User: How does this starting minibinder sit on its target, the type II secretion system protein GspE N-terminal domain-containing protein from Phycisphaerae?

Target: MATTLHLGDLLVRNGVITPRQRDDVLDAQRTRGGPFGALAEEMFGVSPQAIEKAWAEQYAALVPHIDPRAHSINPRALDTISRRQAWQFCILPLDFAGEDLLACTTHDNLIRALKFVGWRLGHACQFLIAEPGPMGEALARHYPLAGMTPGDLRTGVAV

Starting binder: MRRVRVRRRRDGRYEVSSDGVLLVTSNPEVARVAAQILAELRRDAYVVDLPDGSFEIEVRPDDLR

Predicted structure:
């Protein structure tokens, strides 16, 4: 059973803030309200990128990780997005659960994938997490696109 | 400005939405994290844990400063 990790604890673990700073943000949150990350940025200069990385880590700790090369794939799910969208946003649709789309993405691209869902996807979505290598291989297989290879997954940090 | 919403569907799964983003999960902890992510991207909402182990999303009113 995965233990719930709070954003402040993740930021301490990642060396972004100290435990005292976390406690100060928690106190401010109790008295003023508002999101922890916004207060941490205001009070201690925590970058938006550090916040997003910490949230993606928390999400990845709670959801199933899969190897998309070994996962069965419903061709109808693949038709929900274009090859360009799949590579640009790092999304591999896998199947439907009722009307909902099951898809995977990588840890580093989760936030980008979430933004795409808000823009274009007409299905409620459940995201699983795949490792970058296997993900790139699955994207190349199911969404062949000129100039894209498994090593071309877009991340904020090089492999 | 749209709010982050968490709604429990009739099939027991949680639907998390904000600005057209629709996520679904059977795991309430995943729903809470997804809501926190979307709230953080909007910078105007936060999660409130309730005594029964459930949670709600509160949105800061525009006139609250």
């Amino acid at each position: 059973m995965a233990t719930t990790l709070h954003l402040g604890d993740l930021l301490v673990r990642n060396g972004v803030i100290t435990p005292r700073q976390r406690d100060d943000v928690l106190d401010a949150q109790r008295t003023r309200g508002g999101p922890f990350g916004a207060l941490a940025e205001e009070m201690f200069g925590v970058s938006p990128q550090a916040i997003e990385k910490a949230w993606a880590e928390q999400y990845a700790a709670l959801v199933p990780h899969i190897d998309p090369r070994a996962h069965s794939i419903n061709p109808r799910a693949l038709d929900t997005i274009s090859r360009r969208q799949a590579w640009q946003f790092c999304i591999l649709p896998l199947d439907f659960a009722g009307e909902d789309l099951l898809a995977c993405t990588t840890h580093d691209n989760l936030i980008r994938a979430l933004k795409f869902v808000g823009w274009r996807l007409g299905h409620a979505c459940q995201f699983l997490i795949a490792e970058p290598g296997p993900m790139g291989e699955a994207l190349a297989r199911h969404y062949p696109l000129a100039g894209m290879t498994p090593g071309d997954l877009r991340t904020g940090v090089a492999v | 400005m749209r709010r982050v919403r968490v709604r429990r569907r009739r099939d027991g799964r949680y639907e998390v939405s904000s600005d057209g983003v629709l996520l679904v999960t059977s795991n309430p902890e995943v729903a809470r994290v997804a809501a926190q992510i979307l709230a953080e991207l909007r910078r105007d909402a936060y999660v409130v844990d309730l005594p029964d182990g459930s949670f709600e999303i509160e949105v800061r009113p525009d006139d609250l400063r």

Advisor: The binder's third strand pairs with the target's strand, with backbone hydrogen bonds from Leu22 and Val24 to target Cys125. Its helix lies across target Trp55, Gln58, Tyr59 and Leu62. Binder Arg9 and Arg13 form salt bridges with target Asp100, and binder Arg43 forms one with target Glu41. All structures and binding changes here come from a model's predictions of each variant's interface, not from measurement.

User: The first trial is E29Q. Binder Glu29, in the helix, hydrogen-bonds to target Thr4 and touches Leu62. Is the variant predicted to bind worse than the starting design?

Advisor: No, they're comparable, so the start remains the working design. Gln29 still touches Leu62 but loses the hydrogen bond, which apparently contributes little.

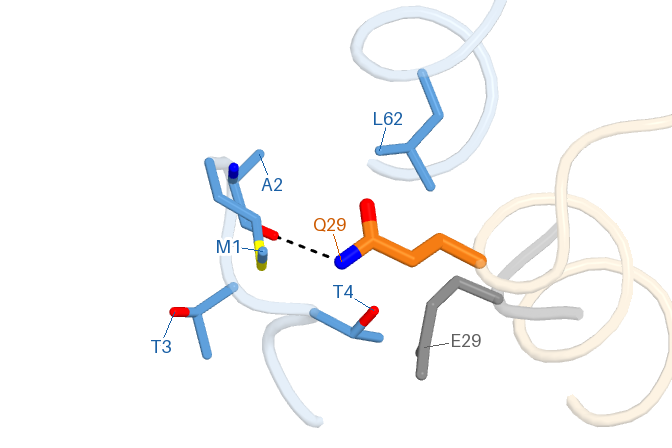
E29Q near target Thr4 and Leu62, with the old side chain gray, the new one orange and target residues blue. Each close-up shows one of several predicted models, with close polar atoms joined by dashes; only those that persist from model to model count as bonds in the text.

User: Binder Ala45, in a loop, only grazes target Pro35. What would you expect A45P to do to binding strength, if anything?

Advisor: Probably nothing, and it isn't kept. Pro45 has no lasting contact, although the pose shifts and binder Ile37 reaches target Ile111. This position seems peripheral.

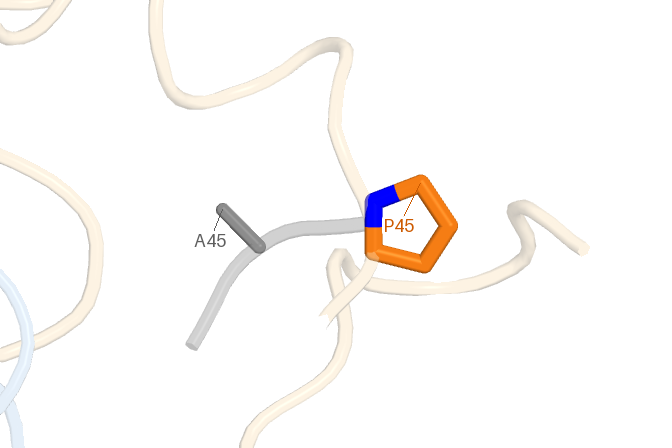
A45P, with the old binder laid onto the new pose and no target residue close enough to draw.

User: Binder Val21, in the third strand, rests on target Gly118. After V21I, how well is the binder expected to bind?

Advisor: Probably better than before, so this becomes the working design. Ile21 rests on the same glycine, while binder Glu40 loses a hydrogen bond to target Gly37's backbone. The contacts show no obvious gain, but the extra carbon may fill space left by glycine's lack of a side chain.

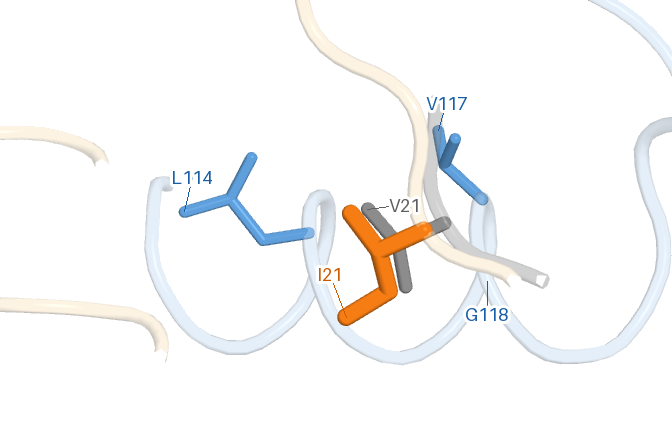
V21I beside target Leu114, Val117 and Gly118.

User: R43A and R65Y change two binder loop residues. Arg43 pairs with target Glu41, and Arg65 has no regular partner. Is this variant predicted to bind worse than the working design?

Advisor: Yes, worse, so both are dropped. The model can't place it reliably. Losing the salt bridge is a plausible cause, though Tyr65 could contribute.

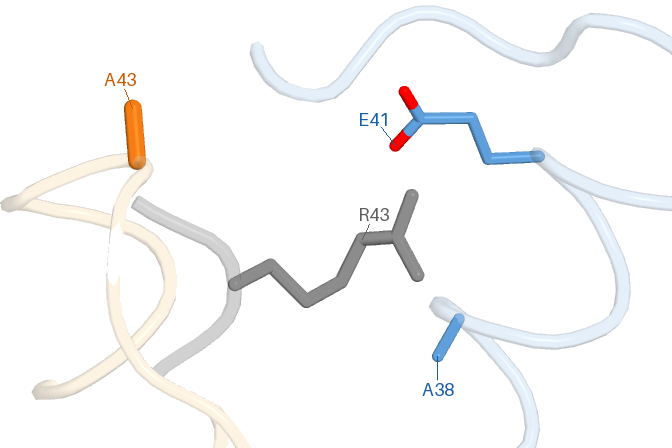
R43A near target Ala38 and Glu41, with the variant laid onto the earlier design's pose.

User: Binder Gln36, in the helix, lies against target Trp55. What would you expect from Q36R?

Advisor: Probably weaker binding, and Gln36 stays. The variant's position is uncertain. Arginine can stack on tryptophan, but its length or charge may not suit this spot.

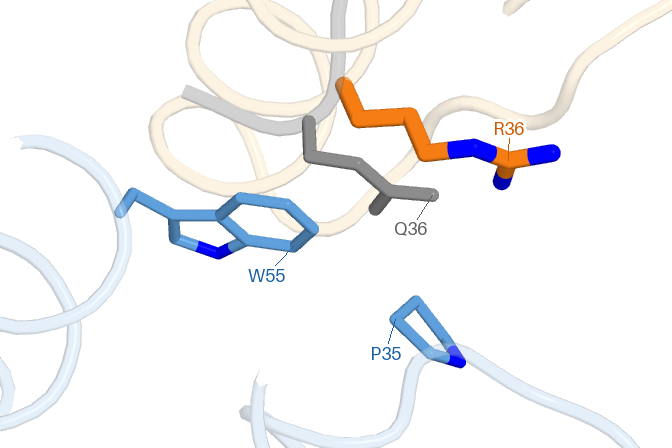
Q36R near target Pro35 and Trp55.

User: Binder Val30, also in the helix, nestles among target Tyr59, Leu62 and Val63. With V30G, plus Q36E beside Trp55, how well should the binder bind?

Advisor: Probably far less well, so neither is kept. No dependable pose emerges. Glycine removes a hydrophobic side chain and tends to destabilize helices, while glutamate puts a charge by the tryptophan. Either could be responsible.

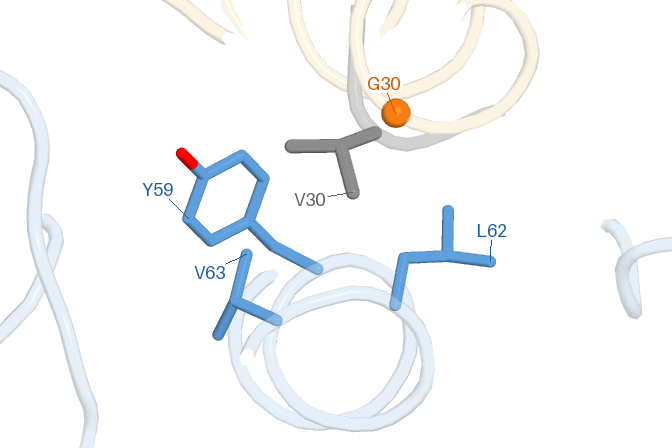
V30G beside target Tyr59, Leu62 and Val63.

User: Binder Leu41, just past the helix, leans on target Lys115. Is the L41Y variant predicted to bind worse?

Advisor: No, they're comparable, and Leu41 stays. Tyr41 merely brushes target Glu52, while the pose shifts and binder Ile37 meets target Ile111. That new packing may offset the lost contact.

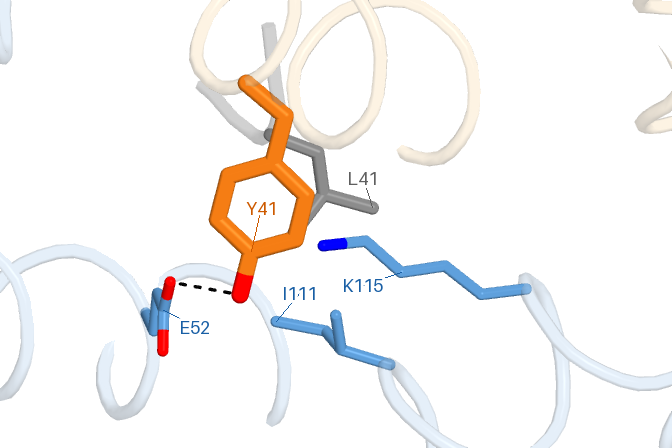
L41Y with target Glu52, Ile111 and Lys115.

User: Binder Val24 touches target Asp100 and pairs with Cys125's backbone. What would you expect from V24H together with R43V, which replaces target Glu41's partner?

Advisor: Probably weaker binding, so the working design stands. The model finds no convincing arrangement. A polar ring may fit the paired strand poorly, and valine can't form a salt bridge, but the effects aren't separable.

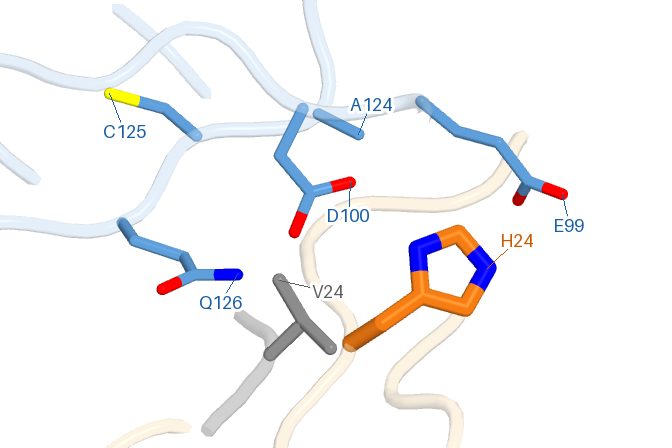
V24H beside target Asp100, Ala124, Cys125 and Gln126.

User: Next, I21L at target Gly118 comes with Q36R at target Trp55. How well should this binder bind?

Advisor: Probably far less well, and both are discarded. Its placement is unresolved. The predicted loss exceeds that of Q36R alone, suggesting that leucine adds a cost. Valine and isoleucine branch close to the backbone, a shape that may suit this strand position better.

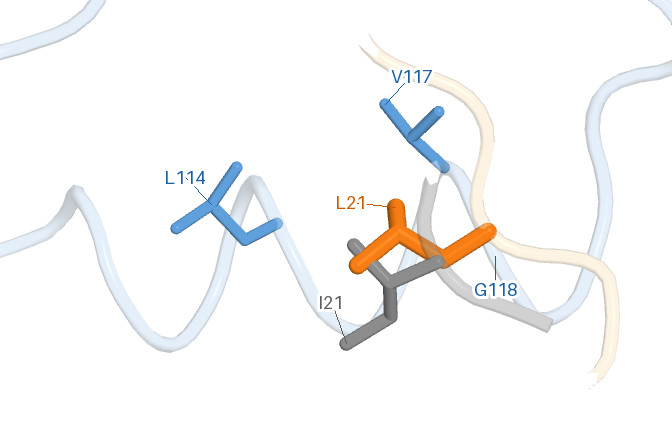
I21L beside target Leu114, Val117 and Gly118.

User: Binder Leu23, in the third strand, packs against target Leu114 and Phe127. Is L23I, with Q36E at Trp55, predicted to bind worse?

Advisor: Yes, worse, so neither carries forward. Again the pose is in doubt. Isoleucine may fit this hydrophobic patch less well, but Q36E appears in another weakened variant and could account for the loss.

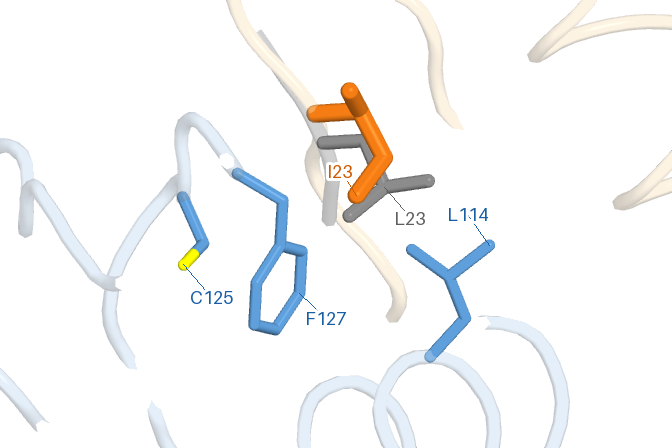
L23I beside target Leu114, Cys125 and Phe127.

User: What would you expect from R43L alone, replacing the binder arginine paired with target Glu41?

Advisor: Probably weaker binding, so Arg43 stays. The pose shifts and Leu43 settles on target Lys115. Binder Arg42 gains a backbone hydrogen bond to that lysine, and binder Glu40 reaches target Pro35 and Gly37. These gains apparently don't replace the salt bridge, consistent with the alanine and valine variants.

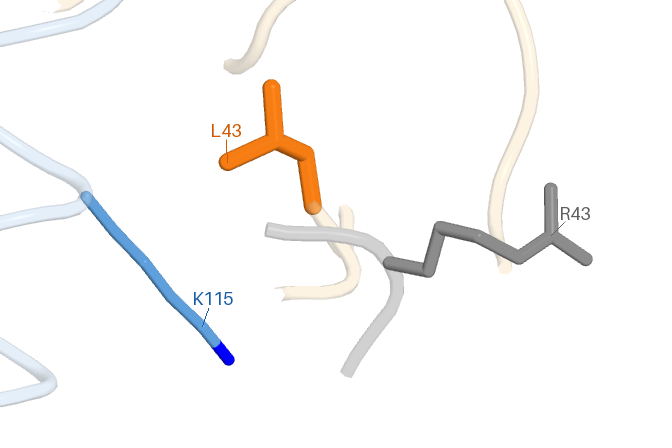
R43L beside target Lys115, with the old binder laid onto the new pose.

User: Binder Arg9, in the first strand, pairs with target Asp100, while binder Asp63, in a loop, has no stable contact. After R9L and D63M, how well should it bind?

Advisor: Probably less well, and both are dropped. The model can't settle on a pose. Leucine cannot complement the aspartate's charge, which is the likelier cause, though Met63 isn't ruled out.

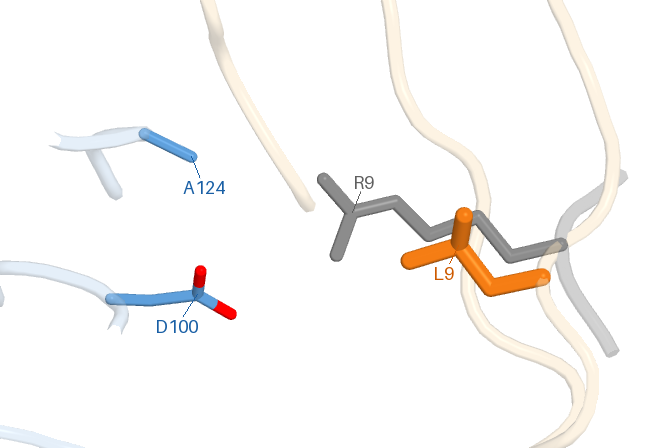
R9L near target Asp100 and Ala124.

User: Binder Leu22 touches target Ala124 and pairs with Cys125's backbone. Is L22R, with Q36N at target Trp55, predicted to bind worse?

Advisor: No, it's better, and both join the working design. The pose shifts, but Arg22 keeps both contacts and Asn36 still touches Trp55. Arginine's long stem can pack much like leucine, and asparagine is compact and neutral. The contacts don't explain the gain or show which replacement provides it.

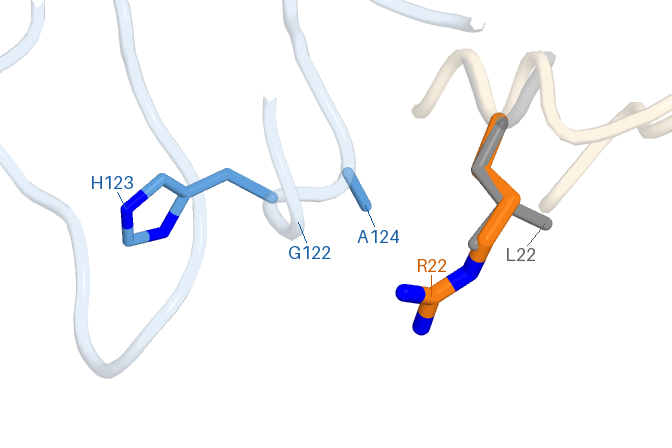
L22R beside target Gly122, His123 and Ala124.

User: Binder Glu40, at the helix's end, now touches target Ile51. What would you expect E40D to do?

Advisor: Probably weaken binding, so Glu40 stays. Asp40 touches target Trp55 but sits close to target Glu52. The shorter side chain may hold its negative charge where the two repel.

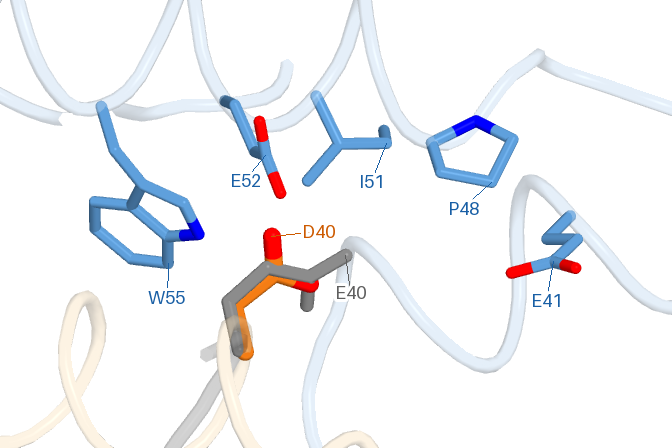
E40D among target Ile51, Glu52 and Trp55.

User: Binder Val24 now makes only its backbone pairing with target Cys125. After V24L, how well should the binder bind?

Advisor: Probably better, and Leu24 is kept. It preserves the pairing and packs against target Asp100, Ala124, Cys125 and Gln126, so its longer nonpolar reach likely helps. As the pose shifts, binder Ile21 trades target Gly118 for Leu114 and Trp119, binder Asp19 gains a backbone hydrogen bond to Trp119, and binder Val33 leaves target Leu62.

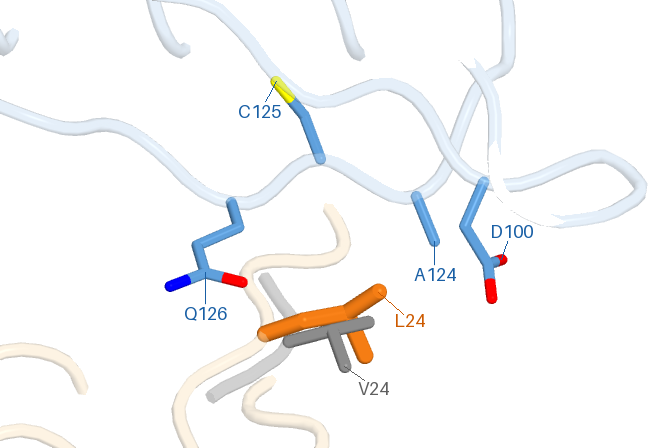
V24L beside target Asp100, Ala124, Cys125 and Gln126.

User: R9H replaces a partner of target Asp100, and V47Q changes a residue in the binder's fourth strand with no consistent target contact. Is this variant predicted to bind worse?

Advisor: Yes, far worse, so neither stays. Neither new residue holds a contact. Binder Leu24 loses its packing on target Cys125 and Gln126, and binder Leu41 leaves target Ile111. Histidine, shorter and mostly neutral, likely can't stand in for arginine, though Gln47 might also disturb the binder's fold.

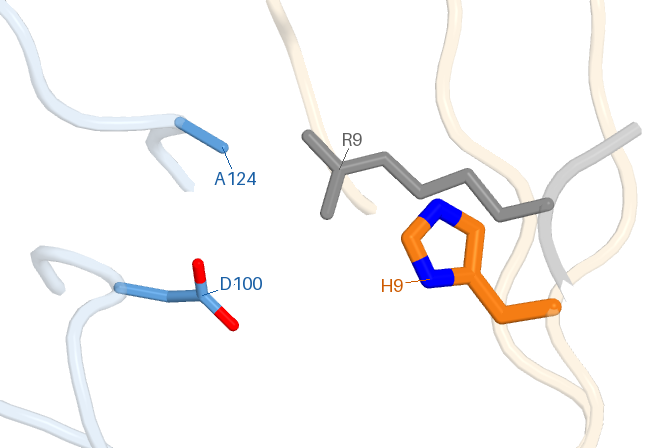
R9H near target Asp100 and Ala124.

User: Binder Ala34, in the helix, has no settled contact, and binder Tyr46, in the fourth strand, skims target Pro35. What would you expect from A34L with Y46R?

Advisor: Probably stronger binding, and both are kept. Leu34 packs against target Tyr59, while Arg46 finds no steady partner. The pose shifts: binder Met1 reaches target Pro35, Leu23 regains Phe127, and Ile21 returns to Gly118, with its Leu114 contact and both Trp119 contacts lost. Leucine against the aromatic ring is a plausible reason, but neither replacement is isolated.

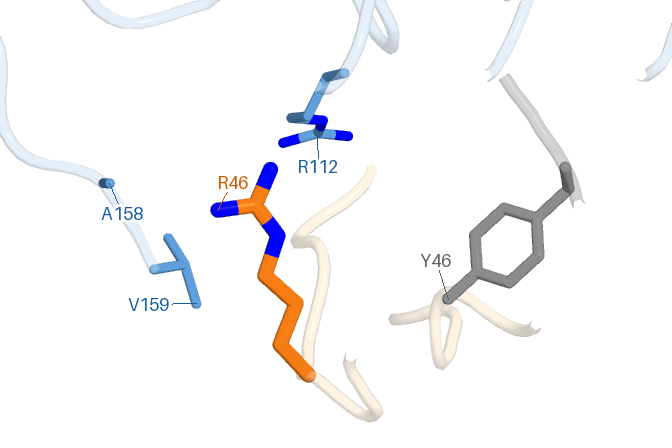
Y46R with target Arg112, Ala158 and Val159, the old binder laid onto the new pose.

User: Which design comes out best overall?

Advisor: This last one, carrying V21I, L22R, V24L, A34L, Q36N and Y46R. It is predicted to bind far better than the start, with a confidently modelled interface.

Final binder: MRRVRVRRRRDGRYEVSSDGIRLLTSNPEVARVLANILAELRRDARVVDLPDGSFEIEVRPDDLR

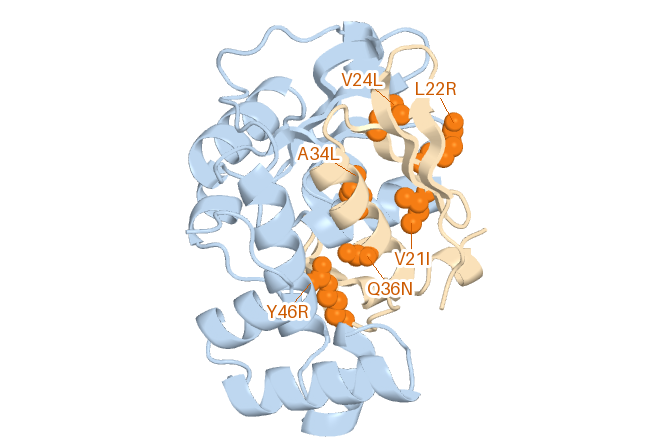
The final complex, with the target pale blue, the binder pale orange and side chains that differ from the start as orange spheres.

User: What does this target want from a binder?

Advisor: The predictions favor a strand paired with target Cys125 through binder positions 22 and 24, lined with well-fitted hydrophobic side chains. Ile21 covers target Gly118, Leu23 meets Leu114, Val117 and Phe127, and Leu24 reaches Asp100, Ala124 and Gln126. Single replacements support Ile21 and Leu24. Arg22 arrives in a pair and ends up hydrogen-bonded to target Gly122's backbone.

On the helix, they favor nonpolar residues at binder positions 30, 33, 34 and 37, covering the target's surface from Trp55 to Val63. Glu40 is preferred to aspartate, and finally bonds to the backbone of target Gly37 and Ala38. Target Asp100 calls for positive partners, here Arg9 and Arg13. Binder positions 29, 41 and 45 tolerate the replacements tried.

The predictions disfavor a charge at binder position 36, a short acid near target Glu52, and losing Arg43, although its salt bridge is absent from the final interface. Replacing Arg9, or using Leu21, Ile23, His24 or Gly30, also looks risky, but that evidence comes only from paired replacements.